# Variants of a minibinder against a peptidase inhibitor family I36 protein

The target was a peptidase inhibitor family I36 protein from Actinomycetes.

Target sequence: MTDCPNESGYLCFWVNANYGGAMGKVSGNNTYWGNFTGGCNSTQRWNDCASAIRNEGLNCEAVVYEAANYGGSSWVINRDTQAADLTQWGKPSGGNWNDVISSNNWWCG

Starting minibinder: DDFDFGYDPSNPNERLLANRVKVFLQALRFYGVFSSSEKRRIKRQLRRLLRRFKRASSSSQRRRIAKQINRFVRRNYRRIARSQRRRRRRDQQ

Co-folded model of the target and the binder:
């Protein structure tokens, strides 16, 4: 996983399961992933697109959200962990985390 | 709801605190790592802290209680985090 280096400070995410396809990355708080380009082919945007994720944040847990502006279901992704297939991870509102994530912030300290 | 604690939405630190309480309560309800009696105890303790926050008359008092809430939430989240961490680490292979 050379595009998402250990301890890089990034939350990294991929269009396809098993860390496949285009990769995006963020290091700060983002109210809407639809502002990022290069995601899924049908939209060319990252909202509702990621199928795999990895947290290489330095000191913080990543928090991802179903809706823009930290809305909807939330999911805390521990530092130095990853999920290869988001269809395998349920969410509080029902369904799974695949192709759902639209915003993120961080739990630091 | 029972978790209204009178945070100031114009204060970014208090917005962050409210967000963390929301995230924690969603997780407490969703993940099956706590018994019903444990959930009731945790919610009761959190409500007590939130009431103290609401009653605080100075900004330094509010900041001190906010730190207590953050520590309480983080301590209790560790059980959920441990279970999820084992699953995510297997995905590294």
């Amino acid at each position: 996983m050379t595009d998402c280096p250990n301890e890089s400070g990034y939350l990294c995410f991929w269009v396809n399961a098993n860390y496949g396809g285009a990769m995006g990355k963020v290091s700060g708080n983002n109210t809407y992933w639809g502002n990022f380009t290069g995601g899924c082919n049908s939209t060319q945007r990252w909202n509702d697109c990621a199928s795999a994720i990895r947290n290489e944040g330095l000191n913080c847990e990543a928090v991802v959200y179903e809706a823009a502006n930290y809305g909807g279901s939330s999911w805390v992704i521990n530092r130095d962990t990853q999920a290869a297939d988001l269809t395998q991870w349920g969410k509080p509102s029902g369904g799974n985390w695949n192709d759902v994530i639209s915003s993120n912030n961080w739990w630091c300290g | 709801d029972d978790f209204d604690f009178g945070y100031d939405p114009s204060n970014p630190n208090e917005r962050l605190l409210a967000n963390r309480v929301k995230v924690f309560l969603q997780a407490l309800r969703f993940y099956g790592v706590f018994s019903s009696s444990e959930k009731r105890r945790i919610k009761r303790q959190l409500r007590r802290l939130l009431r103290r926050f609401k009653r605080a008359s100075s900004s330094s008092q509010r900041r001190r209680i906010a730190k207590q809430i953050n520590r309480f939430v983080r301590r209790n989240y560790r059980r959920i985090a441990r279970s999820q961490r084992r699953r995510r680490r297997r995905d590294q292979q």

All structures and binding effects described here were predicted by computation, not measured.

## 1. Positions 74 and 88

Predicted affinity following R to M at position 74 and R to E at position 88, both in binder helix 3, was essentially unchanged. M74 packed on target W107, which arginine had only grazed. E88 lost target I77 and Q82 but hydrogen-bonded to T81, perhaps an even trade. The starting design remained the template, the best design so far.

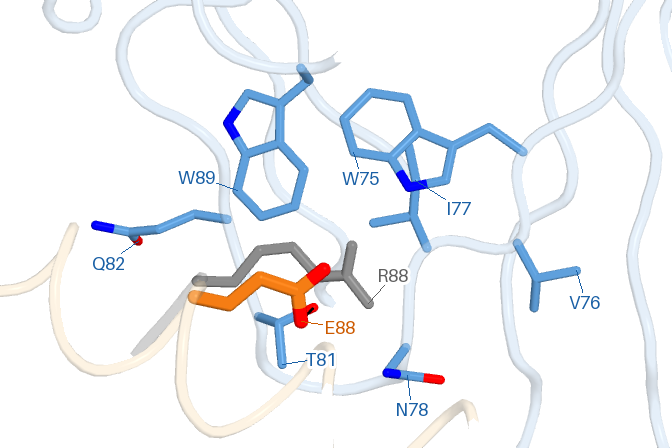
R to E at position 88 near target T81 and W89, with the old side chain gray, the new orange and target residues blue. Throughout, dashed lines are the polar contacts of just the one model drawn; the discussion ignores those that don't recur across predictions.

## 2. Positions 20 and 77

R to F at position 20, in helix 1, with Y to K at position 77, in helix 3, was classed as strongly affinity-reducing in the model. Binder R20 and Y77 had both packed on target W107, a nonpolar surface probably ill suited to lysine's charge. No reliable pose emerged, leaving the cause uncertain.

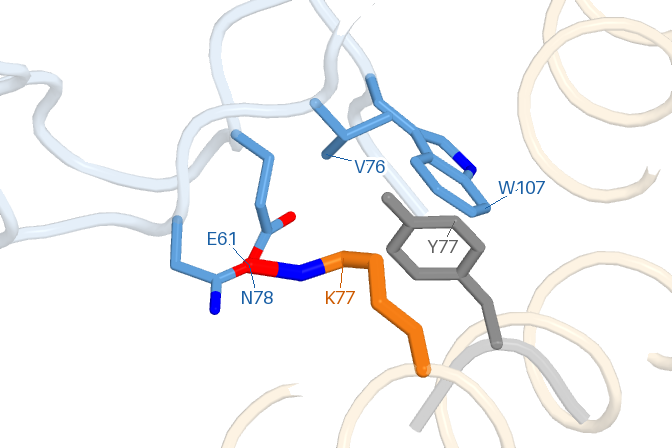
Y to K at position 77, with target V76 and W107.

## 3. Positions 31 and 88

With Y to H at loop position 31 and R to E at position 88, predicted engagement was worse than the template's. The pose shifted, and H31 lost tyrosine's faint contact with target W75. Since E88 had been tolerated earlier, suspicion fell on H31, though so small a contact explained little.

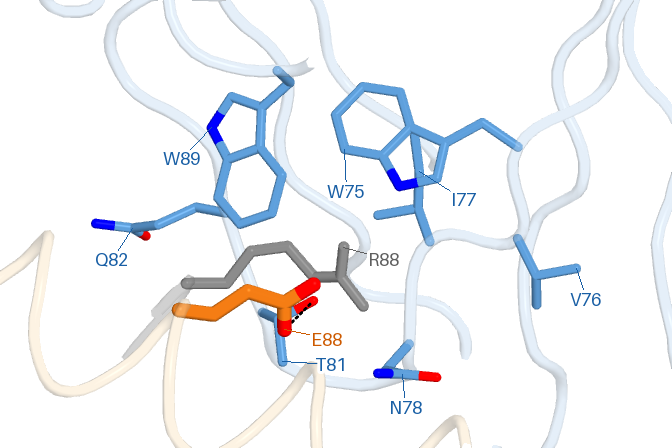
R to E at position 88, with target I77, T81 and W89.

## 4. Positions 22 and 26

Modelling K to A at position 22 and Q to T at position 26 suggested much poorer binding. These helix 1 residues had hydrogen-bonded to target Y70, G72 and S74, largely through backbone atoms. The replacements were probably too short to do so: A22 made no lasting contact, and T26 rested on target P92.

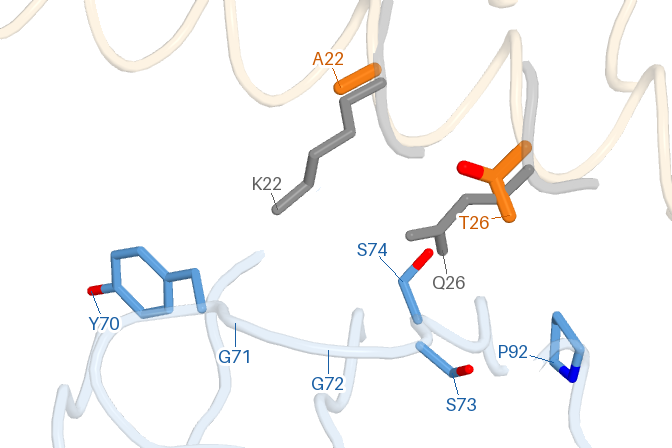
K to A at position 22 and Q to T at position 26, with target Y70, G72 and S74.

## 5. Positions 22 and 88

Predicted affinity following K to R at position 22 and R to M at position 88 was higher. R22 kept the bond to the target's Y70 backbone and added G72, as its branched donor group allows. Flexible, uncharged M88 retained arginine's packing and also reached target W75. Either could have helped, and both entered the template.

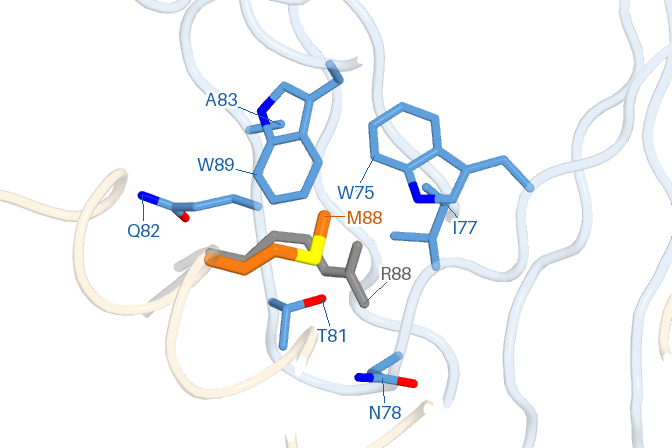
R to M at position 88, with target W75, I77 and W89.

## 6. Positions 19 and 77

N to V at position 19, in helix 1, with Y to M at position 77 was computed to be affinity-neutral. V19 exchanged hydrogen bonds to target Y65 and N105 for packing on Y65 and Y70. M77 covered target V76 and W107 as tyrosine had, suggesting that a ring was dispensable. Neither edit was kept.

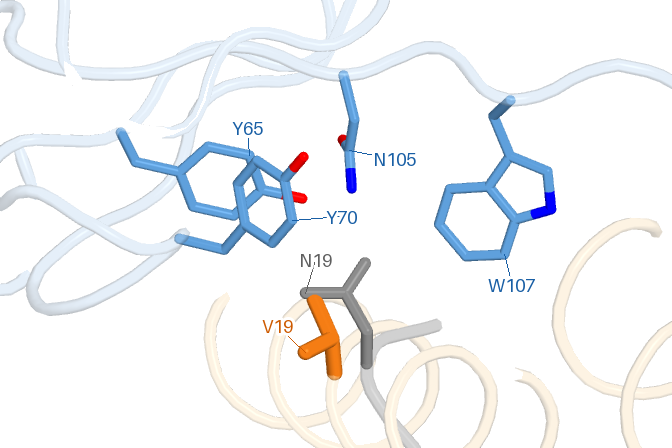
N to V at position 19, with target Y65, Y70 and N105.

## 7. Positions 23 and 30

With V to S at position 23 and F to R at position 30, predicted engagement was far worse than the template's. V23 had nestled among target V63, Y65, S74 and W107, whereas serine only hydrogen-bonded to S74. F30 had covered target G90 through P92, but arginine retained just P92. Losing nonpolar packing plausibly loosened helix 1, and the pose shifted.

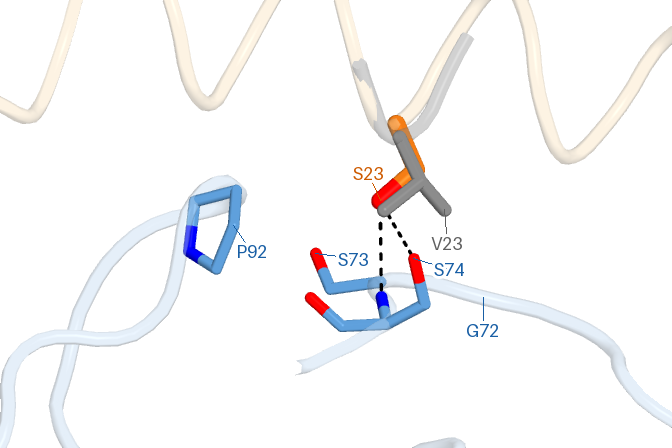
V to S at position 23 near target S74, with the old binder laid onto the new pose.

## 8. Positions 19 and 81

Modelling N to L at position 19 and A to M at position 81 suggested better binding. L19 traded hydrogen bonds for packing on target Y65 and Y70. In helix 3, M81 kept alanine's backbone bond to target N78 and added packing on V76 and N78. Both edits plausibly buried more nonpolar surface, and both joined the template.

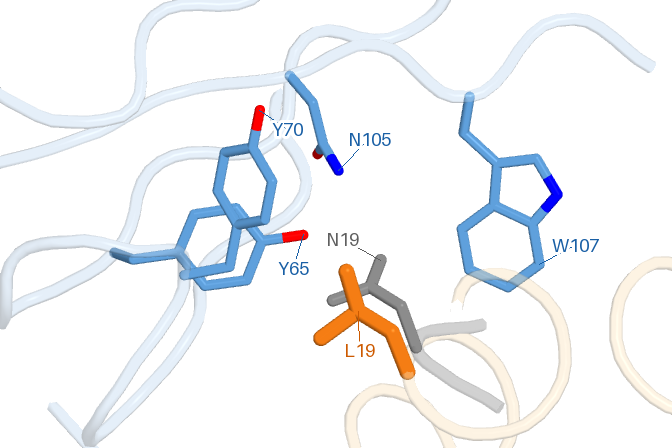
N to L at position 19, with target Y65 and Y70.

## 9. Positions 31 and 84

Predicted affinity following Y to L at position 31 and Q to M at position 84 was much lower. In helix 3, Q84 had hydrogen-bonded to target W75, N78 and the V76 backbone. Methionine, lacking an amide, merely brushed target W75 and W89. That loss offered a likely explanation, although L31 also lost touch with the target.

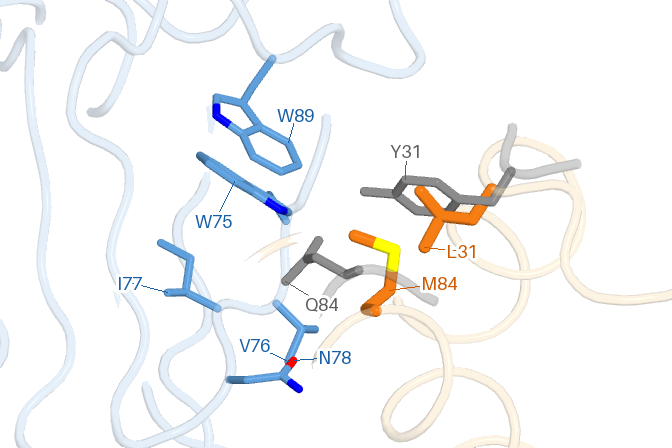
Y to L at position 31 and Q to M at position 84, with target W75, V76 and N78.

## 10. Positions 30 and 85

F to E at position 30 with R to K at position 85 was classed as strongly affinity-reducing in the model. E30 left target G90 and K91, keeping only P92, and was probably a poor substitute for a broad ring. K85, in helix 3, still packed on target N78 and T81 but lost the bond to the R79 backbone.

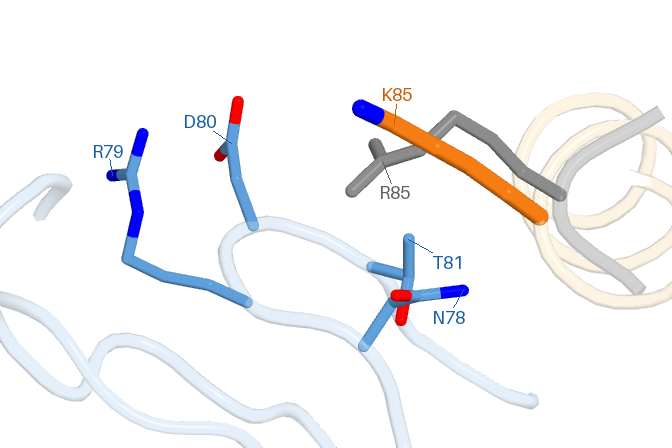
R to K at position 85, with target N78, R79 and T81.

## 11. Positions 20 and 87

With R to E at position 20 and R to K at position 87, predicted engagement matched the template's. Bonds to the target backbone at W106 and Q88 disappeared, yet E20 still packed on target W107 and K87 on W89. Covering these tryptophans apparently mattered more than those bonds. The template was retained.

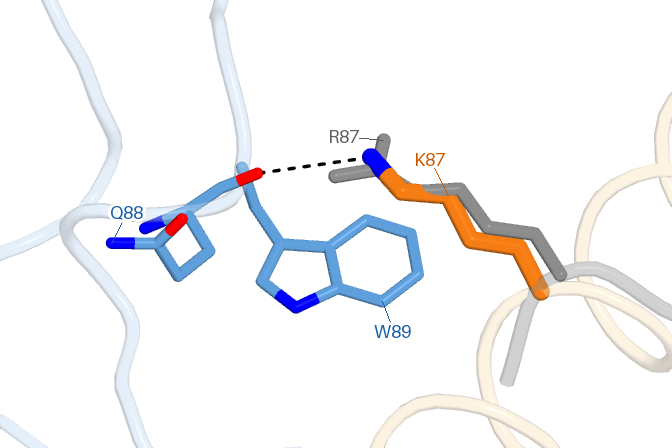
R to K at position 87, with target Q88 and W89.

## 12. Positions 26 and 31

Modelling Q to L at position 26 and Y to F at position 31 suggested much poorer binding, with no dependable pose. Leucine could not supply glutamine's hydrogen bonds to target G72 and S74, a plausible cause. Removal of the binder's Y31 hydroxyl may also have contributed.

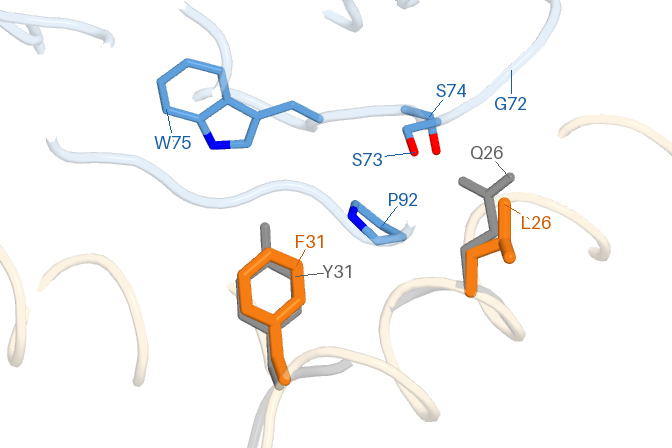
Q to L at position 26 and Y to F at position 31 near target S74 and W75, with the variant laid onto the earlier pose.

## 13. Positions 20 and 87

Predicted affinity following R to A at position 20 and R to G at position 87 was much lower. A20 still packed on target W107, but G87 scarcely reached W89, and binder M81 and Q84 lost contacts too. Unlike the tolerated lysine, glycine may have both uncovered the tryptophan and destabilized helix 3.

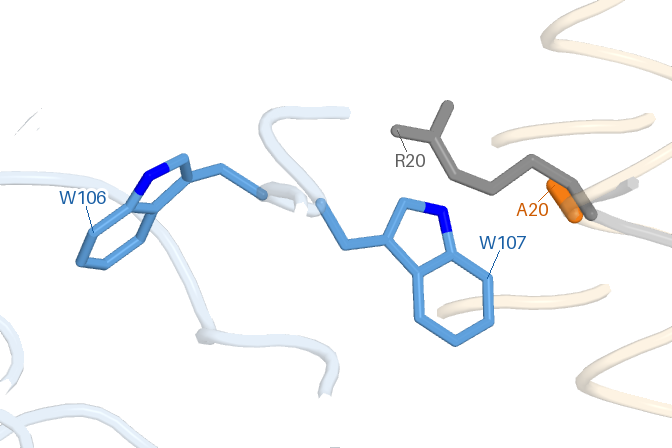
R to A at position 20, with target W106 and W107.

## 14. Positions 77 and 85

Y to I at position 77 with R to S at position 85 was computed to be affinity-neutral and was not adopted. In a shifted pose, I77 preserved packing on target V76 and W107. S85 gave up nearly all of arginine's contacts, which implicated the F30 edit rather than K85 in variant 10.

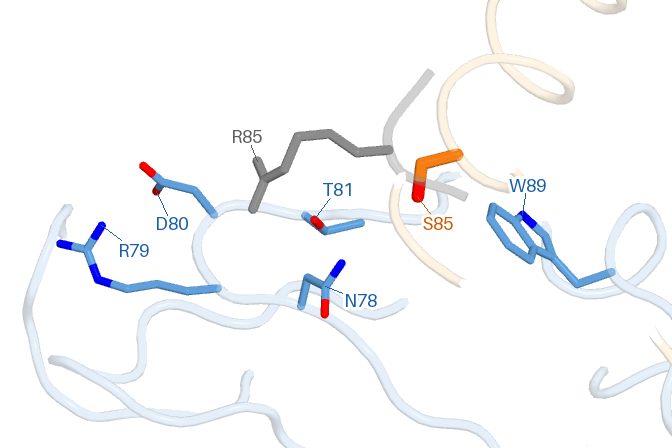
R to S at position 85, with target N78, R79 and T81.

## 15. Positions 23 and 31

With V to G at position 23 and Y to F at position 31, predicted engagement was far worse than the template's, and no pose was trustworthy. Glycine removed the side chain that had packed on target Y65 and S74 and may have weakened helix 1. The effect of F31 could not be separated.

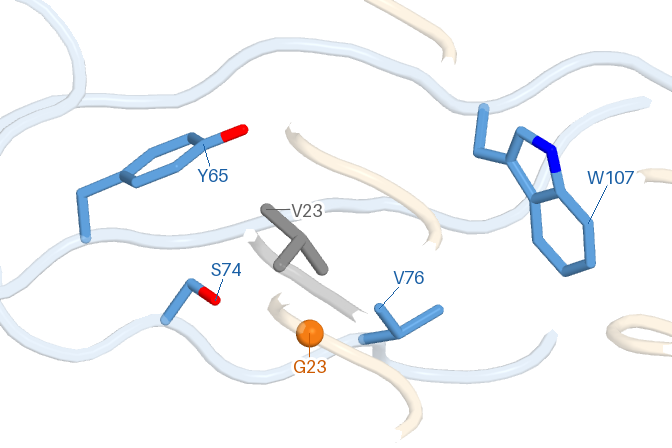
V to G at position 23, with target Y65 and S74.

## 16. Positions 91 and 92

Modelling D to S at position 91 and Q to L at position 92 suggested unchanged binding. S91 replaced a glancing contact with target W89 by a hydrogen bond to R54, while L92 left target Q82 for marginal contacts. This end of helix 3 seemed to contribute little, and the template stayed.

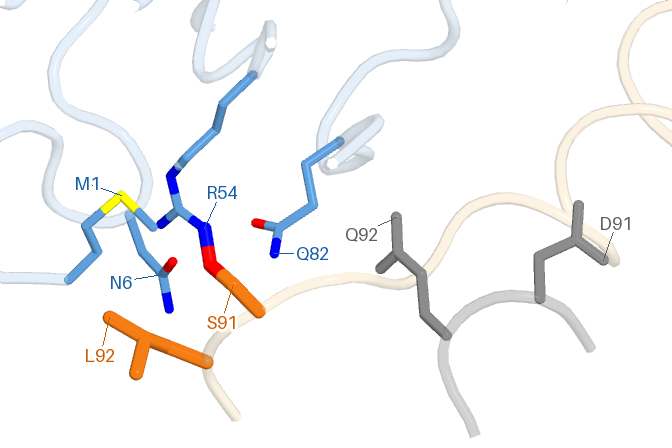
D to S at position 91 and Q to L at position 92 near target R54 and Q82, with the old binder laid onto the new pose.

## What the target favors

Variant 8, carrying L19, R22, M81 and M88, was the best overall. It had a confidently modelled interface and was predicted to bind far better than the starting design.

Final sequence: DDFDFGYDPSNPNERLLALRVRVFLQALRFYGVFSSSEKRRIKRQLRRLLRRFKRASSSSQRRRIAKQINRFVRRNYRRIMRSQRRRMRRDQQ

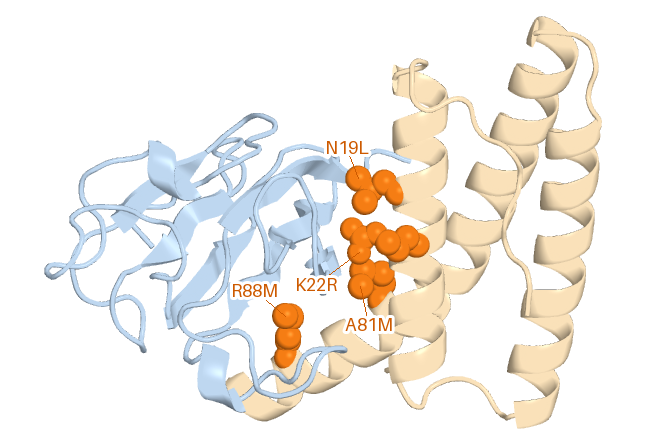
The final complex, with the target pale blue, the binder pale orange and side chains differing from the start as orange spheres.

Because edits came in pairs, individual preferences remained inferences. In binder helix 1, the predictions favored nonpolar L19 and V23 against target Y65, and F30 across target G90 through P92. They also favored long hydrogen-bond donors, R22 and Q26, along the target stretch from Y70 to S74.

In binder helix 3, they favored a hydrophobic residue at 77 against target V76 and W107, methionines at 81 and 88, and the Q84 amide beside target W75 and N78. Position 87 appeared to need a long side chain over target W89, whereas 85, 91 and 92 seemed permissive.

The predictions argued against charge at binder positions 30 and 77, glycine or serine at 23, glycine at 87, and loss of the amides at 26 and 84. They also favored keeping binder Y31: every variant replacing it fared worse, although its contacts did not explain why.